Target, the YcgL domain-containing protein ENJ13_00210 from Gammaproteobacteria: MAVNCAVYKSERKPDYYLYLRRDAGQEDDLSSIPETLSSLLGELEFVMELELSEARKLAQADVVEVMRALHESGFYLQTPPKYETVNYIENSKL

Starting design, an 82-residue minibinder: SREELEEAKRIYRRYYQRLANLVQEYQRTGSERVKEQIREILREIVEFLKKNGFDVKIEVRMIKNIDGLPEDVKRDLKRMAQ

The site combines target strand residues, including Val7, Lys9, Tyr17, Val47, Met48 and Leu50, with loops carrying Asp15, Arg56 to Asp62, and Pro80 to Tyr83. Below, residues belong to the binder unless assigned to the target. Every structure and binding outcome here is computed, not measured.

## Mutant 1

What follows from glutamate in place of Leu5 and arginine in place of Asp55?

Result: Predicted binding is far weaker than for the starting design, with no reliable pose. Originally, Leu5 rests against target Lys57 and Asp55 forms a salt bridge with target Arg56. Reversing that charge may cause repulsion.

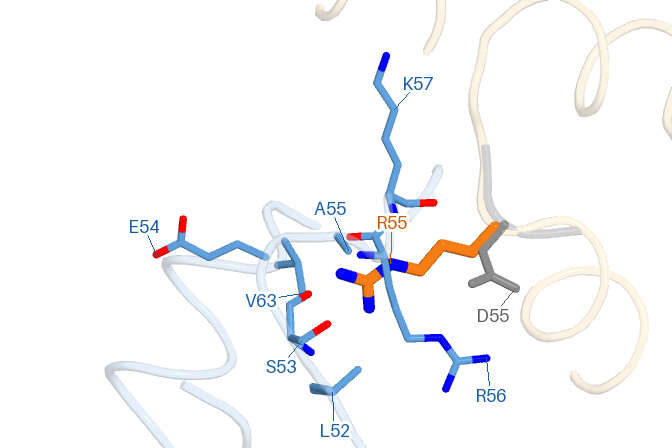
Arginine in place of Asp55, laid onto the earlier pose near target Arg56 and Lys57, with old side chain gray, new orange and target residues blue. These views use one predicted model apiece and draw its polar contacts as dashes; a bond that most other predictions lack is treated as absent in the text.

## Mutant 2

What about phenylalanine in place of Asn52, tyrosine in place of Phe54 and valine in place of Ile66?

Result: Predicted affinity decreases sharply. The edited positions change their contacts little, but hydrogen bonds vanish from Lys9 to target Ala61 and from Asp55 to target Lys57. Bulkier residues may disturb the fit against this target loop.

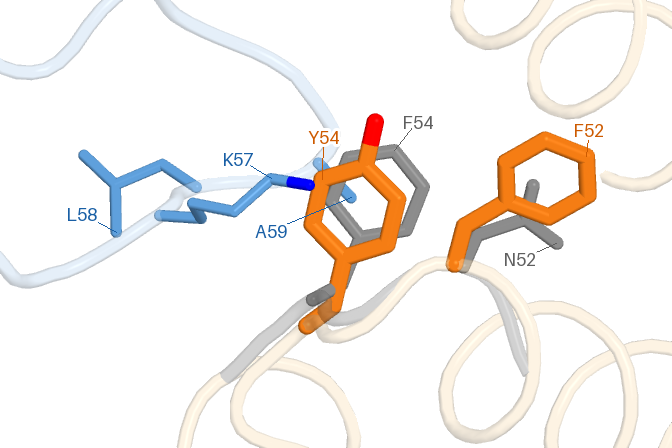
Tyrosine in place of Phe54 and phenylalanine in place of Asn52, beside target Lys57, Leu58 and Ala59.

## Mutant 3

How does the binder fare with phenylalanine in place of Tyr16 and asparagine in place of Arg61?

Result: Predicted affinity is essentially unchanged. Hydrogen bonds to target Tyr17 and Val47, respectively, are lost, suggesting neither is essential here. Asn61 still lies against target Met48.

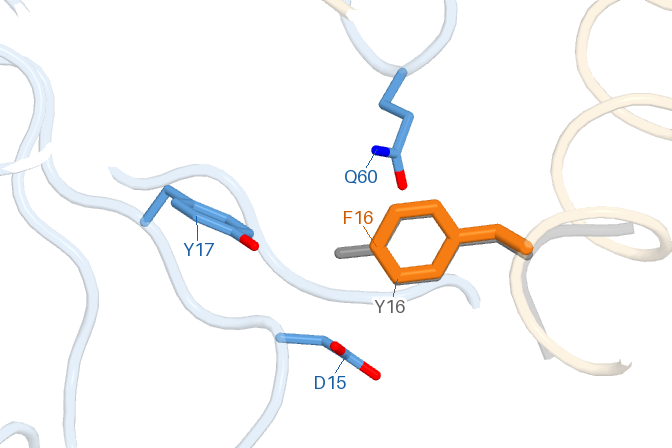
Phenylalanine in place of Tyr16, near target Asp15, Tyr17 and Gln60.

## Mutant 4

What happens with leucine in place of Tyr12 and serine in place of Ile58?

Result: The mutant underperforms badly in silico, and its placement is uncertain. Tyr12 ordinarily covers target Ala59 and Gln60, while Ile58 meets target Leu50, Arg56 and Leu58. Shrinking both probably sacrifices nonpolar packing.

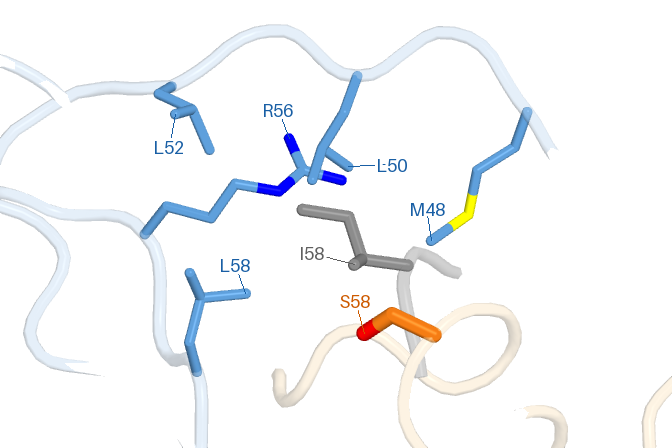
Serine in place of Ile58, near target Leu50, Arg56 and Leu58.

## Mutant 5

What comes of phenylalanine in place of Lys9, glycine in place of Tyr16, asparagine in place of Gly53 and lysine in place of Arg61?

Result: Predicted binding is much weaker, without a dependable pose. Phenylalanine cannot reproduce Lys9's hydrogen bond to target Ala61, and glycine removes the ring touching target Asp15 while possibly loosening the first helix.

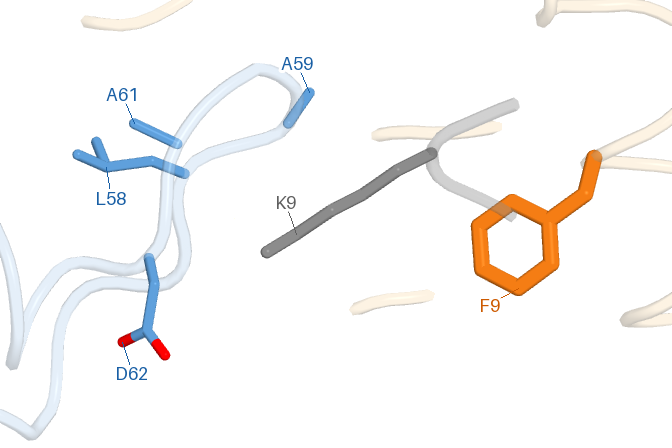
Phenylalanine in place of Lys9, laid onto the earlier pose near target Ala59 and Ala61.

## Mutant 6

What is the effect of glutamine in place of Arg61 and tyrosine in place of Asp67?

Result: Predicted binding holds about level. Gln61 still touches target Met48, and the lost bond to target Val47 again seems dispensable. Removing Asp67 costs a salt bridge with target Lys9, perhaps offset by less repulsion from target Glu45.

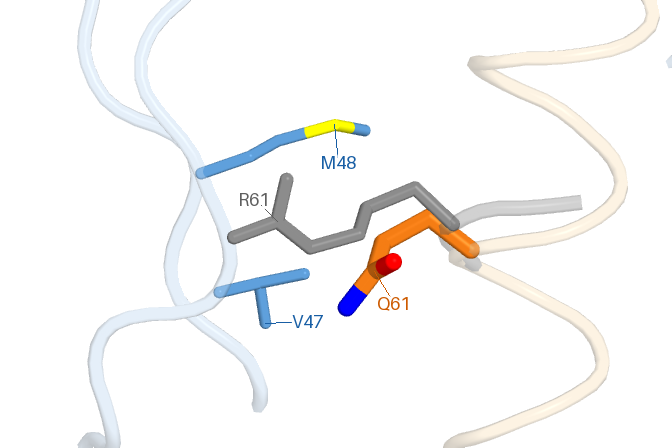
Glutamine in place of Arg61, beside target Val47 and Met48.

## Mutant 7

What about glutamine in place of Lys9, alanine in place of Gln17 and leucine in place of Ala20?

Result: Predicted affinity increases, and this mutant replaces the starting design as the current lead. Gln9 hydrogen-bonds to the backbone of target Leu58 as well as Ala61, as suits an amide that can both donate and accept. Ala17 and Leu20 make new contacts with target Pro81 and Asp15, respectively, and Tyr16 gains a hydrogen bond to target Asp15. No edit can be credited alone.

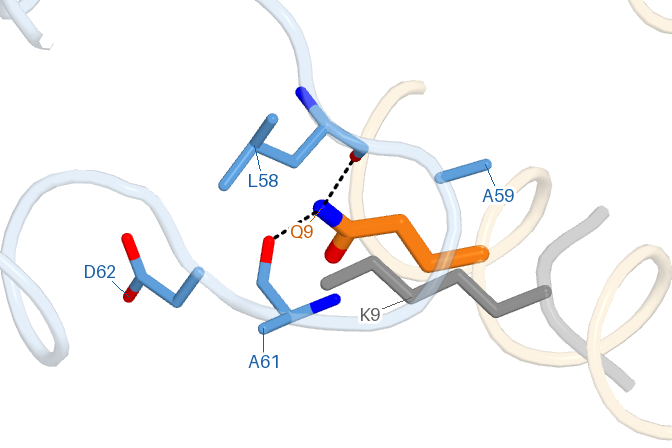
Glutamine in place of Lys9, near target Leu58, Ala59 and Ala61.

## Mutant 8

How does the current lead respond to histidine in place of Met62 and glutamine in place of Asn65?

Result: It is predicted to bind more weakly. Gln65 preserves the old contacts. His62 adds hydrogen bonds to target Tyr17 and Tyr19 but loses target Val7, suggesting that flexible, nonpolar methionine suits this patch better.

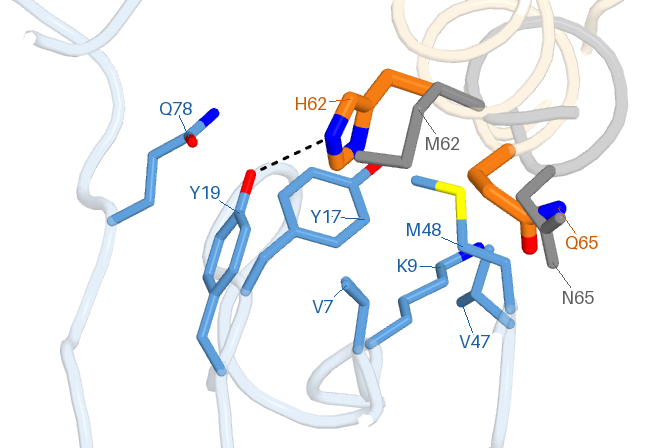
Histidine in place of Met62 and glutamine in place of Asn65, near target Val7, Tyr17, Tyr19 and Met48.

## Mutant 9

What follows from asparagine in place of Arg14, tryptophan in place of Gln24, leucine in place of Glu59 and glutamine in place of Met62?

Result: Predicted affinity decreases steeply, and no trustworthy pose emerges. Arg14 and Gln24 have no lasting target contacts. Likelier causes are losing Glu59's hydrogen bond to the backbone of target Ala59 and making position 62 polar.

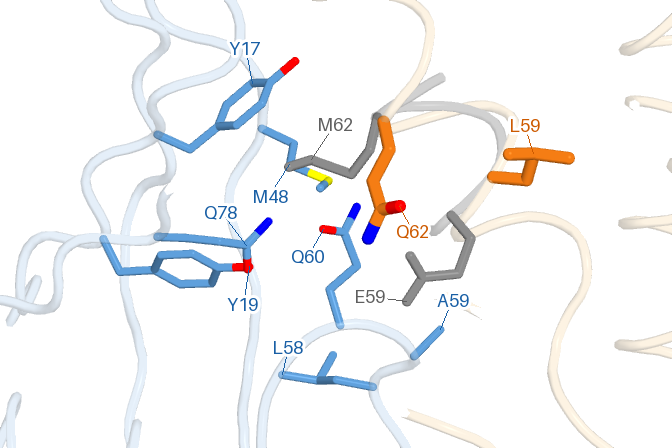
Glutamine in place of Met62 and leucine in place of Glu59, laid onto the earlier pose near target Tyr17, Met48 and Ala59.

## Mutant 10

What happens with tyrosine in place of Arg13 and methionine in place of Tyr16?

Result: The mutant underperforms in silico. Tyr13 still touches target Pro81 but lacks arginine's hydrogen bond to target Gln60. Met16 loses the ring's contacts with target Asp15, Gln60 and Pro81, probably weakening the first helix's hold.

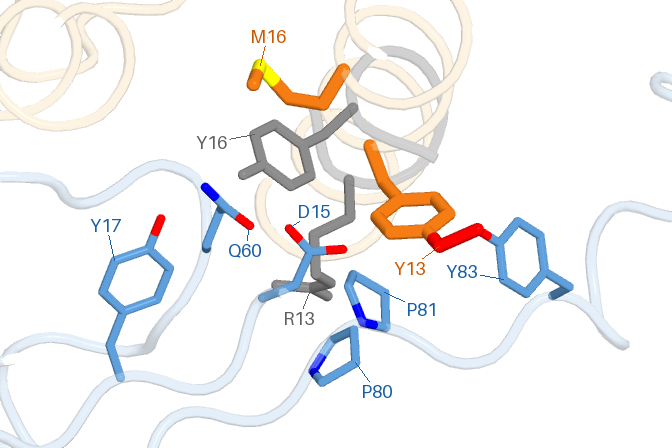
Tyrosine in place of Arg13 and methionine in place of Tyr16, near target Asp15, Gln60 and Pro81.

## Mutant 11

What comes of methionine in place of Asn21 and glutamine in place of Asn65?

Result: The mutant is predicted to bind more tightly and becomes the current lead. Both positions keep their partners, so the contacts do not clearly explain the gain. Methionine may offer target Tyr83 a better nonpolar surface. Gln65's presence here also points to His62 as the liability in mutant 8.

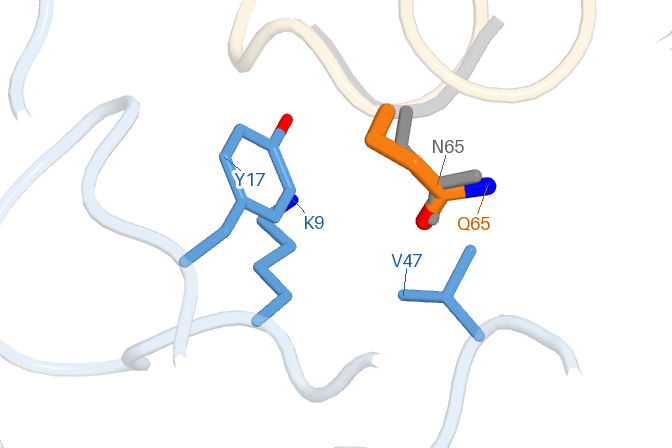
Glutamine in place of Asn65, beside target Lys9, Tyr17 and Val47.

## Mutant 12

What about arginine in place of Gln24 and valine in place of Ile58?

Result: Predicted affinity scarcely moves, and the current lead stays. Arg24 only grazes target Asp15. Val58 keeps target Leu50 and trades target Arg56 for Met48, so a smaller nonpolar residue appears sufficient.

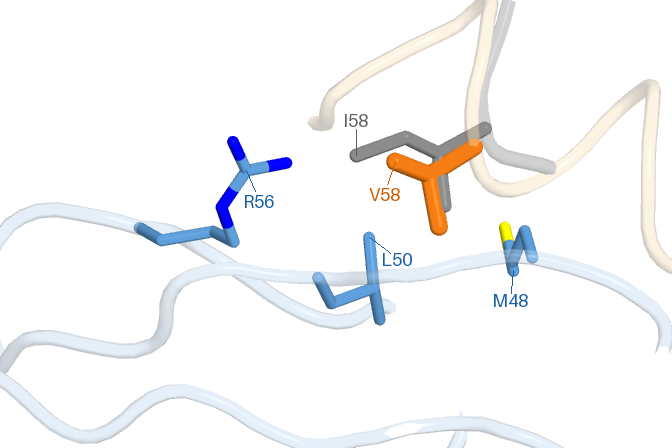
Valine in place of Ile58, near target Met48, Leu50 and Arg56.

## Mutant 13

How does the binder fare with isoleucine in place of Tyr12, serine in place of Ile58, asparagine in place of Gln65 and leucine in place of Asp67?

Result: Predicted binding is far weaker. The binder docks differently, with Ile12 off the target and Ser58 away from target Leu50. Asn65 finds new hydrogen bonds, but these apparently cannot replace the lost packing. As in mutant 4, positions 12 and 58 change together, so their effects remain entangled.

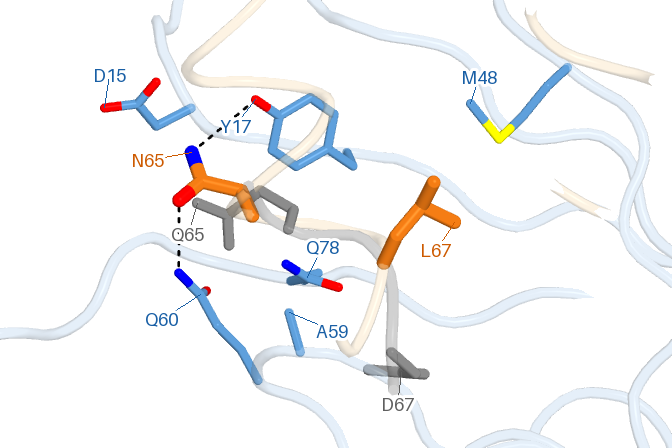
Asparagine in place of Gln65 and leucine in place of Asp67, with the old binder laid onto the new pose near target Asp15, Tyr17 and Gln60.

## Mutant 14

What is the effect of arginine in place of Asn52, alanine in place of Gly53, leucine in place of Arg61 and valine in place of Ile66?

Result: Predicted affinity decreases greatly. Leu61 loses target Val47, but losing that hydrogen bond is tolerated in mutants 3 and 6, and the contacts otherwise explain little. Like mutant 2, this one alters both Asn52 and Ile66.

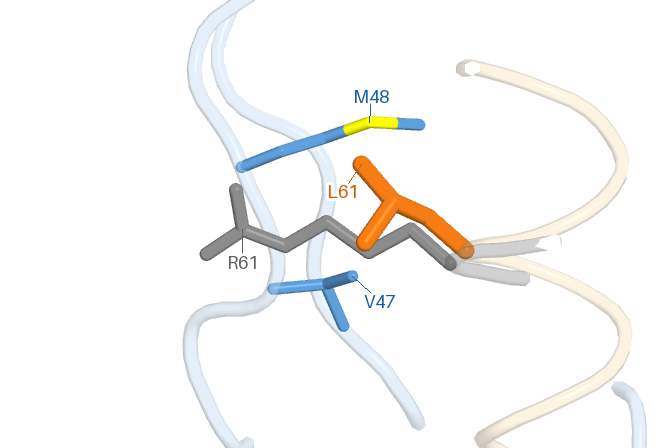
Leucine in place of Arg61, beside target Val47 and Met48.

## Mutant 15

What follows from aspartate in place of Arg13, tyrosine in place of Leu20, lysine in place of Glu59 and serine in place of Asp67?

Result: The mutant underperforms severely in silico, with no credible pose. All four original residues touch the target. Aspartate probably cannot replace Arg13's bond to the backbone of target Gln60, and lysine may not reproduce Glu59's bond to target Ala59.

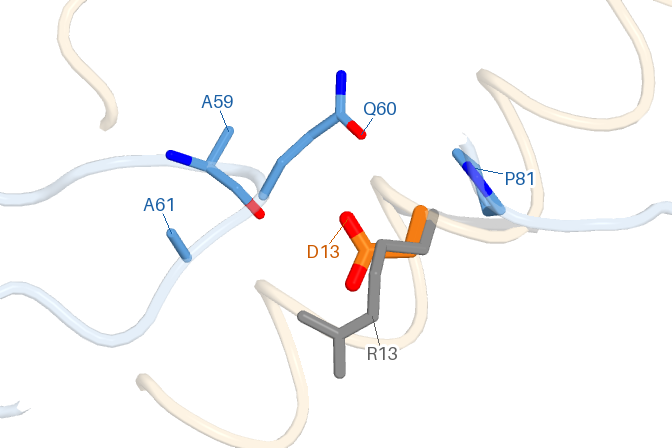
Aspartate in place of Arg13, laid onto the earlier pose near target Gln60 and Pro81.

## Mutant 16

What happens with lysine in place of Tyr15, leucine in place of Val56, proline in place of Lys57 and valine in place of Ile58?

Result: Predicted binding is stronger, making this the current lead. Only Val58 steadily touches the target, at Leu50, and that edit brings no gain in mutant 12. Asp55 recovers a backbone hydrogen bond to target Lys57, lost in mutant 11. The benefit may be indirect, perhaps from proline steadying the start of the third helix.

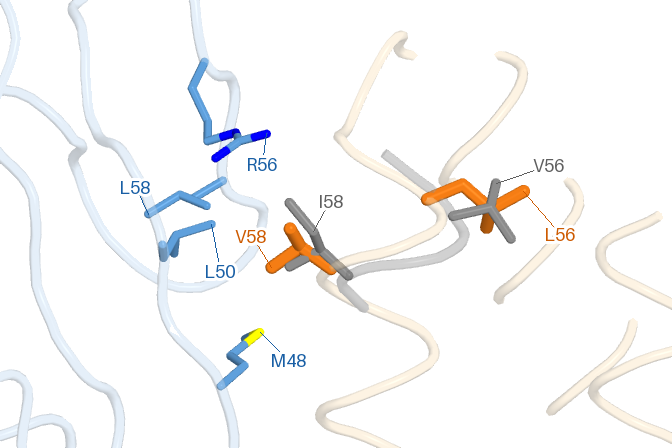
Valine in place of Ile58 and leucine in place of Val56, near target Met48, Leu50, Arg56 and Leu58.

## What the target wants

The best design carries the edits of mutants 7, 11 and 16 and is predicted to bind far more tightly than the start: SREELEEAQRIYRRKYARLLMLVQEYQRTGSERVKEQIREILREIVEFLKKNGFDLPVEVRMIKQIDGLPEDVKRDLKRMAQ

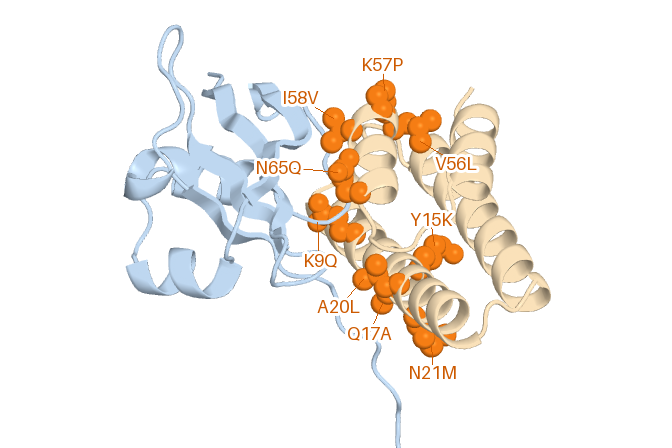
The final complex, with target pale blue, binder pale orange and side chains that differ from the start as orange spheres.

The predictions favor hydrogen bonds to the backbone of the target's Lys57 to Ala61 loop, supplied by Gln9, Arg13, Asn52, Asp55 and Glu59, with aromatic Tyr12 and Phe54 lying against it. Acidic Asp55 also complements target Arg56. Tyr16, Ala17, Leu20 and Met21 extend the interface across target Asp15, Pro81 and Tyr83. On the target's strands, the predictions favor nonpolar side chains: valine or isoleucine at 58, and methionine at 62. Positions 61 and 67 tolerate some change.

They disfavor polar residues at 58 or 62, loss of the rings at 12 or 16, reversed charges at 13, 55 or 59, and bulkier residues at 52. Each mutant combines edits, so these individual preferences remain inferences.